Reading mutations in a nanobody designed against acylphosphatase

The target is an acylphosphatase from Bacteroidota: MPTIHLLIKGIVQGVYYRASAKEQADRLHLTGWVRNTPEGYVEITATGEAAALDKFIAWCRQGPSRAIVSEVESRPLPETRFEDFAIRRG

The starting binder is a nanobody: ELQLVESGGGLVQAGGSLTVSCAASGFTFSDYVMHWSRQAPGKERELVATIGIGAETSYADTVKGRFTISRDNAKNTLYLQMNSLKPEDTAMYYCARPDDKDDDNFYWGQGTQVTVSG

Computed backbone of the complex, before any changes:
């Protein structure tokens, strides 16, 4: 199953982005993690079926209602397995 | 003790400019993403600008091109330069620092009032 890296730019911290991303990833049966970065962005690694990843990227471009997403950068990564989709703090 | 103290608000004519500032103390200012938010009468508080630790900036569409967020880490001070002000920019303006433990929680200042007439 493919693994991707996403960098979400905008006003995306403090708007429930990480929690909302976990809810979406769980519904799409994705594994990986999400964190806030020191630059003020949200960073995601996600593993799952390609169609589910496409749906997840589409959601990430919108984000939760309070978020203002200005850009989503997506890059493939070497395949990596995770047990769940986790919020990382720090 | 963590403190955020906003200043520089006032009354300004539409089309005018104003800079508000926020003095930060009680934490290592340079280690944190900082935000400006605002709350107009009868409306929910909204985030308008954010700045990262390397001075990476993002803006709400309603203020983009008119407002500039900046920081001076040597002075522990956050700024919002507001140009081309409109009556709908009338609000209490708050400096905010995200809570590391809770995605929706912020430490807030007392706010500074900006009123745009005319």
């Amino acid at each position: 199953m493919p693994t991707i890296h996403l960098l979400i730019k905008g006003i995306v911290q403090g708007v429930y982005y990480r929690a909302s991303a976990k809810e979406q990833a769980d519904r799409l049966h994705l594994t990986g993690w999400v964190r806030n970065t020191p630059e003020g962005y949200v960073e995601i690694t996600a593993t799952g079926e390609a169609a589910a990843l496409d749906k997840f990227i589409a959601w990430c471009r919108q984000g939760p209602s309070r978020a203002i997403v200005s850009e989503v950068e997506s890059r493939p990564l070497p395949e990596t397995r995770f047990e769940d989709f986790a919020i990382r703090r720090g | 003790e963590l403190q955020l103290v906003e200043s520089g608000g006032g009354l300004v004519q539409a089309g005018g400019s104003l800079t508000v500032s926020c003095a930060a103390s009680g934490f290592t200012f340079s280690d944190y993403v900082m935000h400006w938010s605002r709350q107009a009468p009868g409306k929910e508080r909204e985030l308008v600008a954010t700045i990262g630790i390397g001075a990476e900036t993002s803006y709400a569409d309603t203020v983009k091109g008119r407002f500039t967020i900046s920081r001076d880490n040597a002075k522990n001070t956050l700024y919002l330069q507001m140009n081309s002000l409109k009556p709908e920019d009338t609000a209490m303006y708050y400096c905010a620092r995200p809570d590391d433990k809770d995605d929706d929680n912020f430490y807030w200042g007392q706010g500074t009032q900006v009123t745009v007439s005319g």

The target's site consists mostly of loops and strands. One stretch runs from G10 and I11 through the Q13 to Y16 loop and on to R18 in a helix. Another runs from N36 to Y41, turning at P38 and E39, while R66, I68, S70 and R89 complete the surface.

Every structure and verdict here is a computed prediction, not a measurement. Residues are numbered sequentially along each chain, without an antibody scheme. All mutations are in the binder, and each candidate is made from and compared with the working design, the best so far.

1. What does I53->W in CDR2 do to target engagement? It is predicted to weaken it. The binder's I53 rests against target P38, and their backbones share a hydrogen bond. With tryptophan the complex cannot be placed reliably, perhaps because the large ring crowds this close approach. I53 stays.

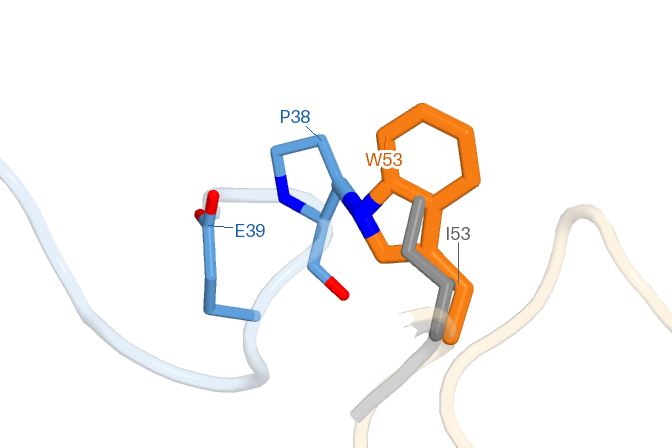
I53->W beside target P38 and E39, with the old side chain gray, the new one orange and target residues blue. Each close-up shows one of several predicted models, with close polar atoms joined by dashes; the discussion ignores those that don't recur across predictions.

2. Are E56->T and D103->E together harmful or helpful? Very helpful, by prediction. In CDR2, T56 keeps contact with target E39 and Y41 while removing a negative charge beside E39. In CDR3, the longer E103 retains the salt bridge to target R18 and gains a hydrogen bond to target N36, giving up its backbone bond to target G14. Its neighbour D104 gains bonds to the backbone of target G14 and V15, although T50 loses its packing against target I11 and S58 its bond to target G10. Reduced repulsion and a better-seated CDR3 may both contribute, and both mutations enter the working design.

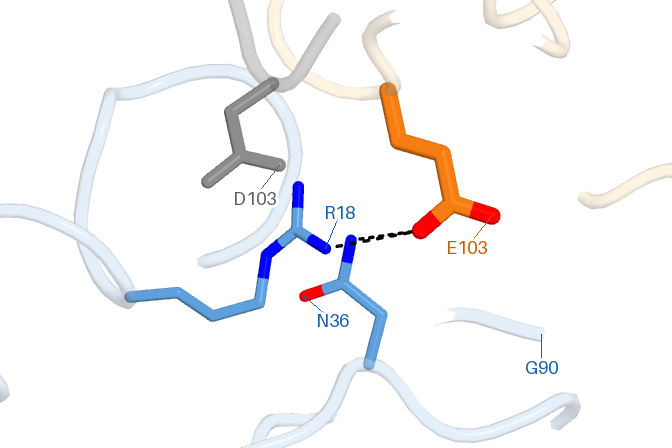
D103->E with target R18, N36 and G90, the old binder laid onto the new pose.

3. Consider G52->H with D104->E. Do they raise, lower or preserve binding? They lower predicted binding sharply and are dropped. The binder's G52 skims target P38, E39 and G40, while D104 bonds to the backbone of target G14, V15 and Y16 and forms a salt bridge with target R18. No dependable arrangement emerges, and either added bulk or added reach could be responsible.

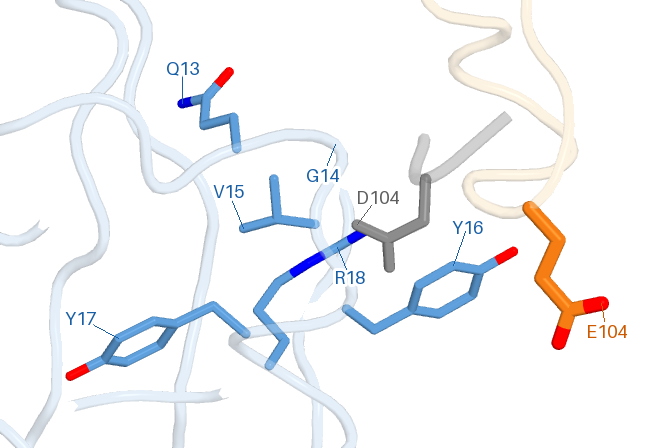
D104->E with target Q13 through R18, the variant laid onto the earlier design's pose.

4. How would you characterise binding after E103->S? It is greatly impaired in the model, so E103 stays. Serine hydrogen-bonds to target R18 and N36 but cannot form a salt bridge. The binder's D104 also loses target G14, and T56 loses target E39. A new salt bridge from binder D102 to target R89 apparently fails to compensate.

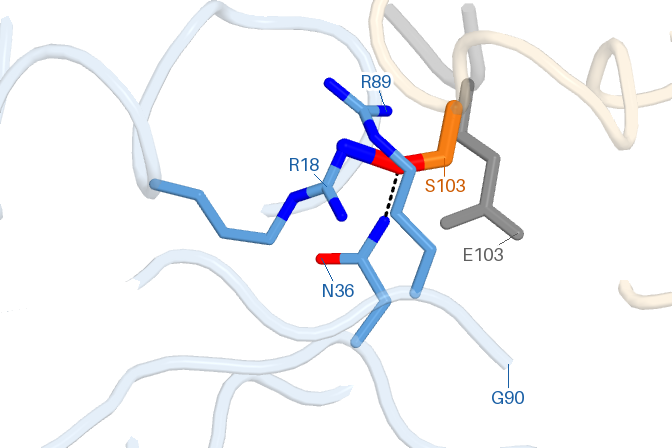
E103->S with target R18, N36, R89 and G90.

5. Does pairing T50->Y with T56->V improve binding, or is it a liability? It is a large predicted liability, and neither is kept. The binder's T50 only grazes target I11 and G40, and T56 lies against target E39 and Y41. Tyrosine may be too bulky, or valine less suited to a polar neighbour, but the placement is too uncertain to tell.

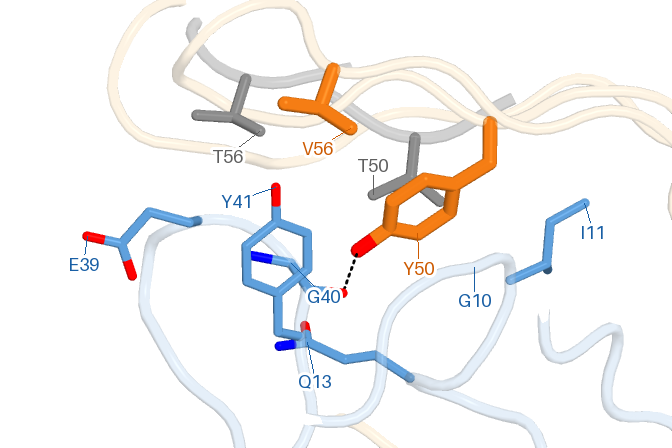
T50->Y and T56->V with target G10, I11, Q13, E39, G40 and Y41.

6. What follows for target engagement from D104->A? Much weaker engagement is expected, and no reliable complex emerges. Alanine has no carboxylate to accept hydrogen bonds from the target's G14 to Y16 backbone or to pair with target R18. This lone mutation points to D104 as an anchor, and the aspartate stays.

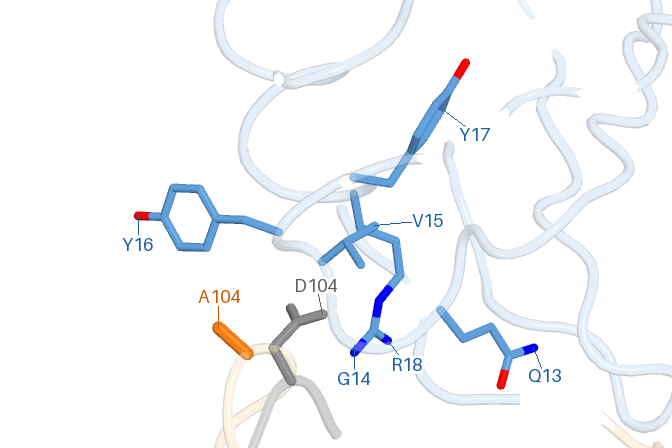
D104->A with target Q13 through R18.

7. Is T50->L with F106->I harmful or helpful? Harmful, the prediction suggests, so both are set aside. The binder's L50 now presses against target I11 and G40, I106 still meets target G14, and hydrogen bonds appear to target G10 and R18. However, V33 loses target P38, E103 its bond to target N36, and D104 its bond to target G14. The new contacts seem to cost more valuable ones.

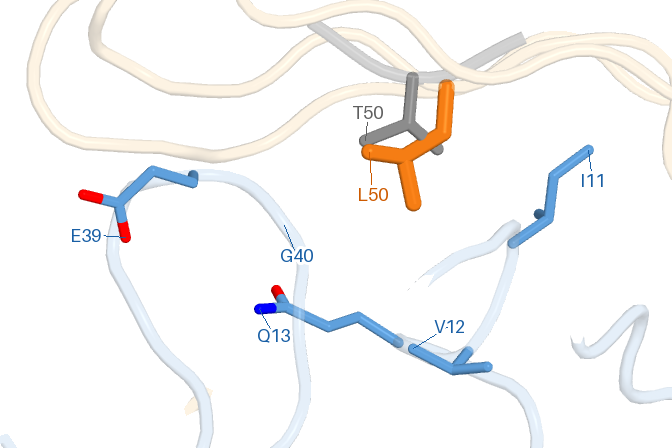
T50->L with target I11, V12, Q13, E39 and G40.

8. Consider V33->L with D104->S. Does binding rise, fall or hold? Modelled binding falls steeply, with no trustworthy placement, and neither is kept. In CDR1, V33 fits against target P38 and G40, where leucine might crowd. Serine lacks the charge and reach that D104 offers the target loop, which could suffice to explain the result.

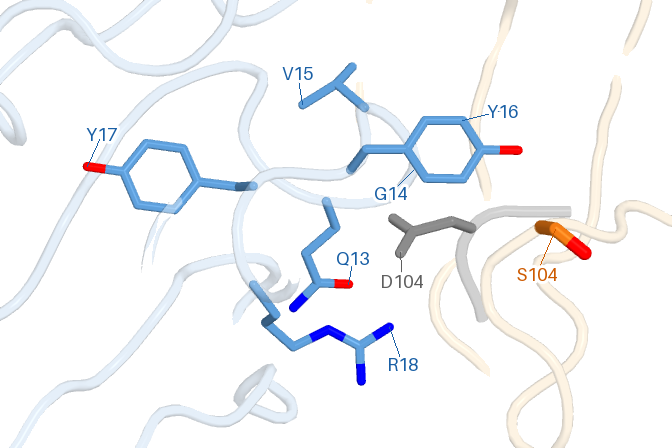
D104->S with target Q13 through R18, the variant laid onto the earlier design's pose.

9. How does binding fare with D104->N and F106->T? It is severely impaired by prediction, and both are rejected. Asparagine resembles aspartate in size but cannot form the salt bridge to target R18, and threonine removes the ring lying against target G14. With the geometry unresolved and two mutations at once, neither can be singled out.

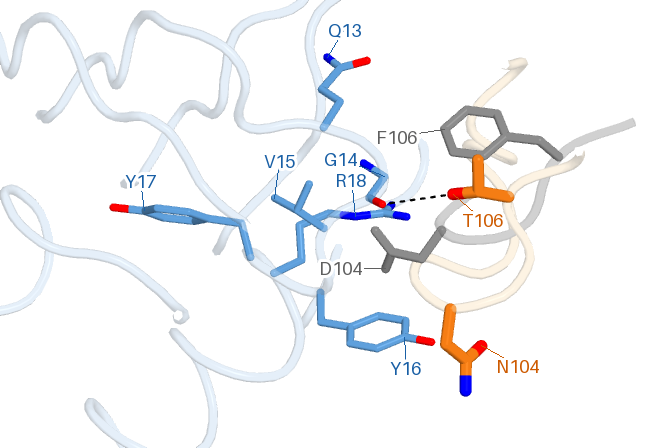
D104->N and F106->T with target Q13 through R18.

10. Does G52->H alone improve binding, or is it a liability? It is a major computed liability, leaving the binder's position uncertain even with D104 intact. Glycine's faint contact with target P38, E39 and G40 may therefore mark a tight spot with no room for a side chain. G52 stays.

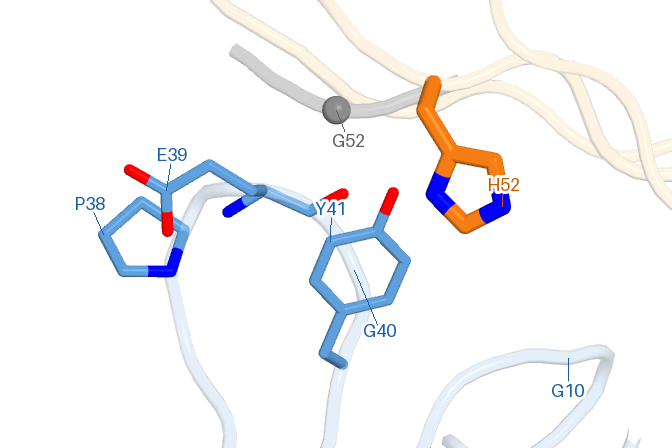
G52->H with target G10 and P38 through Y41.

11. What do you expect of engagement after A55->G and Y59->F? Stronger engagement is predicted, and both join the working design. Binder position 55 has no lasting target contact before or after, and either ring at 59 merely brushes target I11. The contacts do not explain this gain.

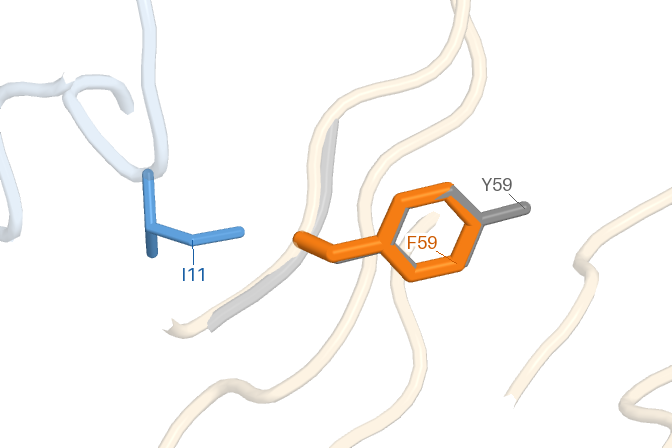
Y59->F with target I11.

12. Is K101->D in CDR3 harmful or helpful? Helpful, as computed, and it is carried forward. The binder's K101 has a backbone hydrogen bond with target R89, whereas D101 hardly meets that residue. Replacing a positive charge with a negative one near an arginine plausibly outweighs the lost bond, since charges act at a distance.

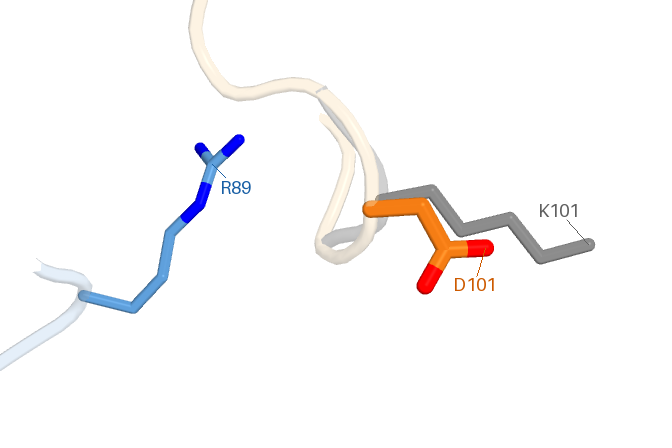
K101->D with target R89.

13. Consider G52->P. Does it raise, lower or preserve binding? It greatly lowers predicted binding, yields no credible arrangement and is discarded. Proline adds bulk beside target P38, E39 and G40 and restricts the binder's backbone, so glycine may matter for both its size and its flexibility.

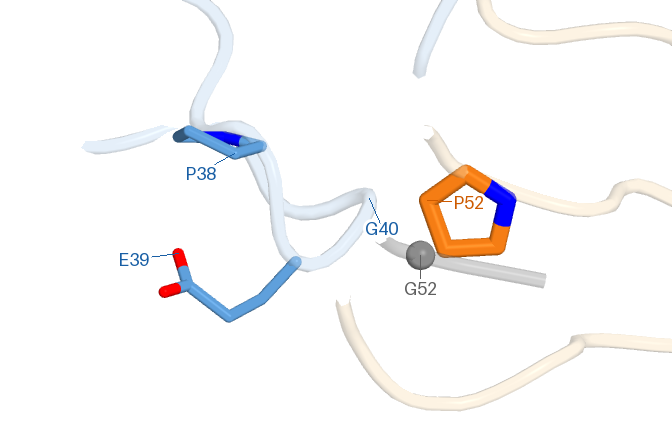
G52->P with target P38, E39 and G40.

14. How would you describe binding with T50->V and F106->W? It is heavily impaired in the model, and neither is adopted. The binder's V50 only skims target G10 and I11. W106 still lies against target G14, but D104 loses its bonds to target G14 and V15. The larger ring may dislodge the aspartate, though valine's part is not isolated.

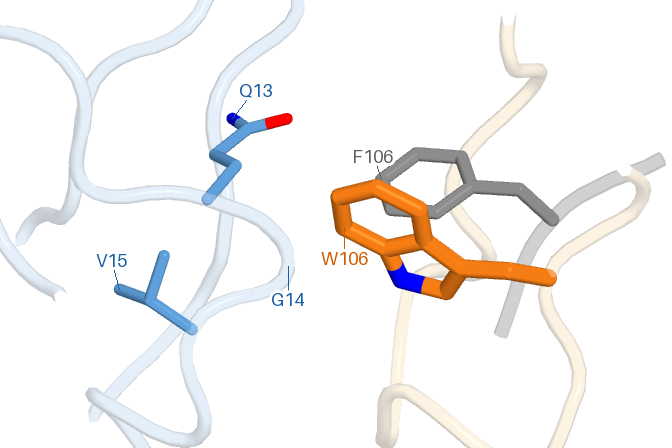
F106->W with target Q13, G14 and V15.

15. Do G52->W and N105->M improve binding, or are they a liability? They are a serious predicted liability, with no settled placement, so both are dropped. The binder's N105 has only marginal contact with target Y16. Tryptophan crowding the target's P38 to G40 turn would fit the other results at 52, but methionine's effect is unknown.

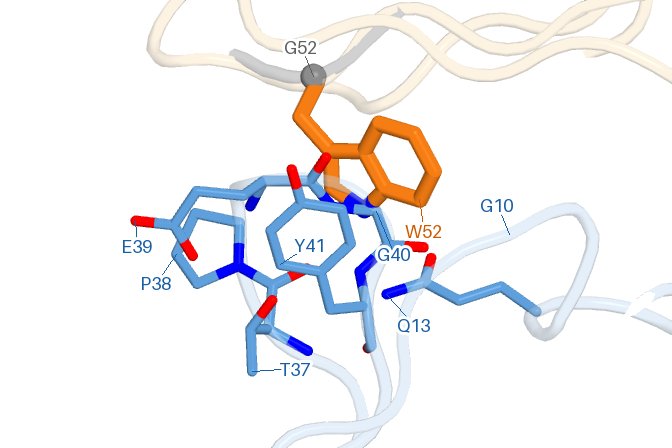
G52->W with target G10, Q13 and T37 through Y41, the variant laid onto the earlier design's pose.

16. What happens to engagement with S58->T and E103->D? It is expected to be far weaker, and the working design stands. The binder's T58 touches target I11 as well as G10. The shorter D103 keeps the salt bridge to target R18 but misses target N36, while D104 loses target G14 and T56 loses target E39. Those last two losses also accompany serine at 103, suggesting that length matters here.

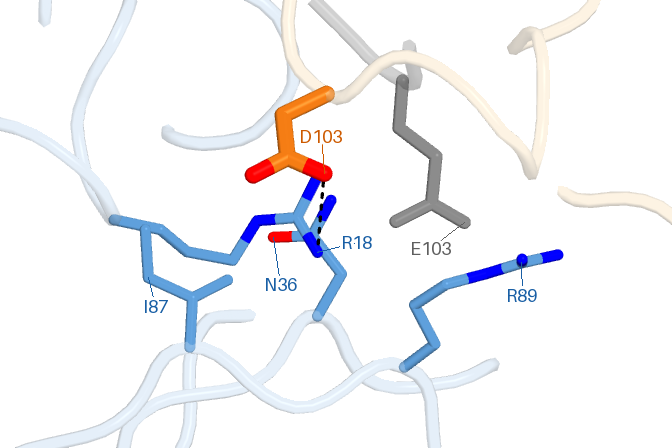
E103->D with target R18, N36, I87 and R89.

17. Is D104->T harmful or helpful? Very harmful, by prediction, with no reliable complex to inspect. A neutral, branched side chain with one hydroxyl probably cannot replace a carboxylate that engages both the target's G14 to Y16 backbone and its R18. D104 stays.

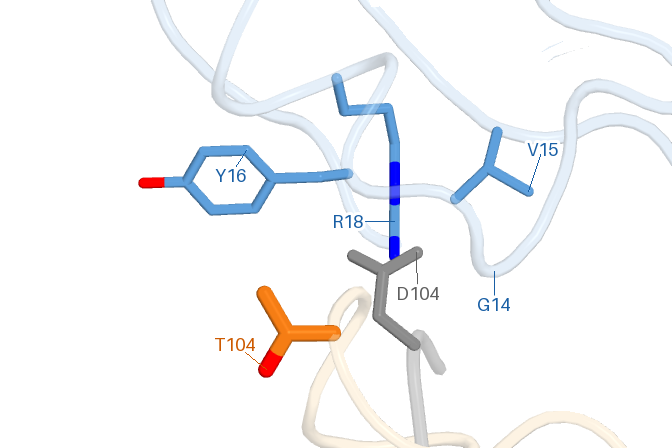
D104->T with target G14, V15, Y16 and R18.

18. Consider S58->H with E103->N. Does binding rise, fall or hold? Computed binding falls sharply, the placement becomes doubtful, and neither is kept. Histidine may crowd target G10, where serine sits. Asparagine lacks the charge and length with which E103 engages target R18 and N36. Either could be the cause.

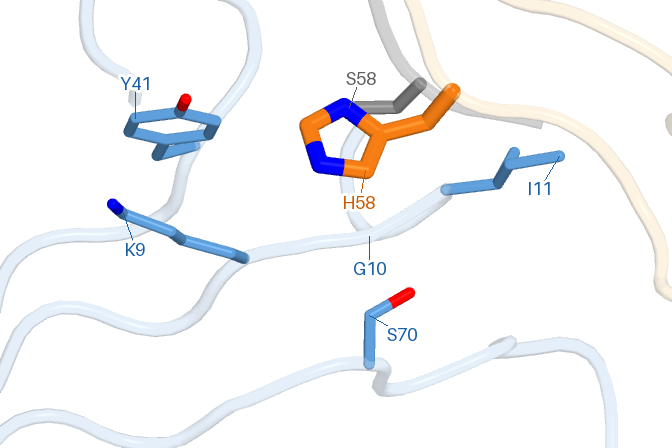
S58->H with target K9, G10, I11, Y41 and S70.

The best design overall is candidate 12, carrying A55->G, E56->T, Y59->F, K101->D and D103->E. It ranks far above the start, and its interface is predicted with confidence.

Its sequence is: ELQLVESGGGLVQAGGSLTVSCAASGFTFSDYVMHWSRQAPGKERELVATIGIGGTTSFADTVKGRFTISRDNAKNTLYLQMNSLKPEDTAMYYCARPDDDDEDNFYWGQGTQVTVSG

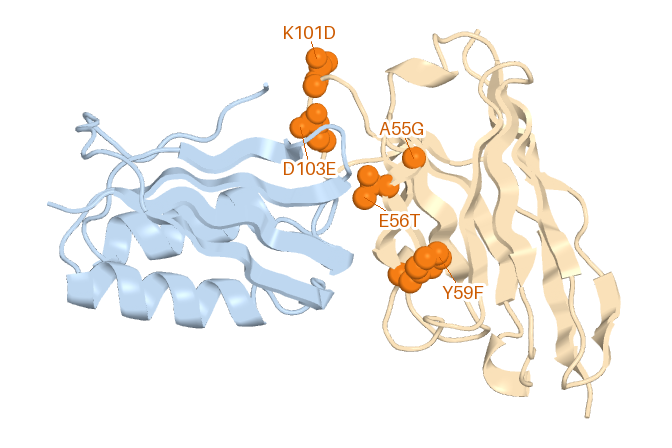
The whole final complex, with the target pale blue, the binder pale orange and side chains that differ from the start as orange spheres.

Against this target, the predictions favor an acidic CDR3. Aspartate at binder position 104 holds the target's G14 to Y16 backbone and R18, glutamate at 103 reaches target R18 and N36, and aspartate is preferred over lysine at 101, near target R89.

Around the target's P38 to Y41 stretch, they favor the binder's modest hydrophobic V33 and I53, glycine at 52, and a small neutral threonine at 56, whose gain is seen only together with E103. The binder's F106 covers target G14, and its L47 and S58 meet target I11 and G10. Framework E44 and K64, both untested, add polar contacts with target R66 and S70 respectively. The binder's G55 and F59 help as a pair, for unclear reasons.

The predictions disfavor replacing the binder's D104 or G52, shortening E103, or putting tryptophan at 53. Changes at 33, 50, 58 and 106 also fare poorly, though they are tried only in pairs. Extra packing appears to be a poor trade when it loosens D104's hold on the target loop.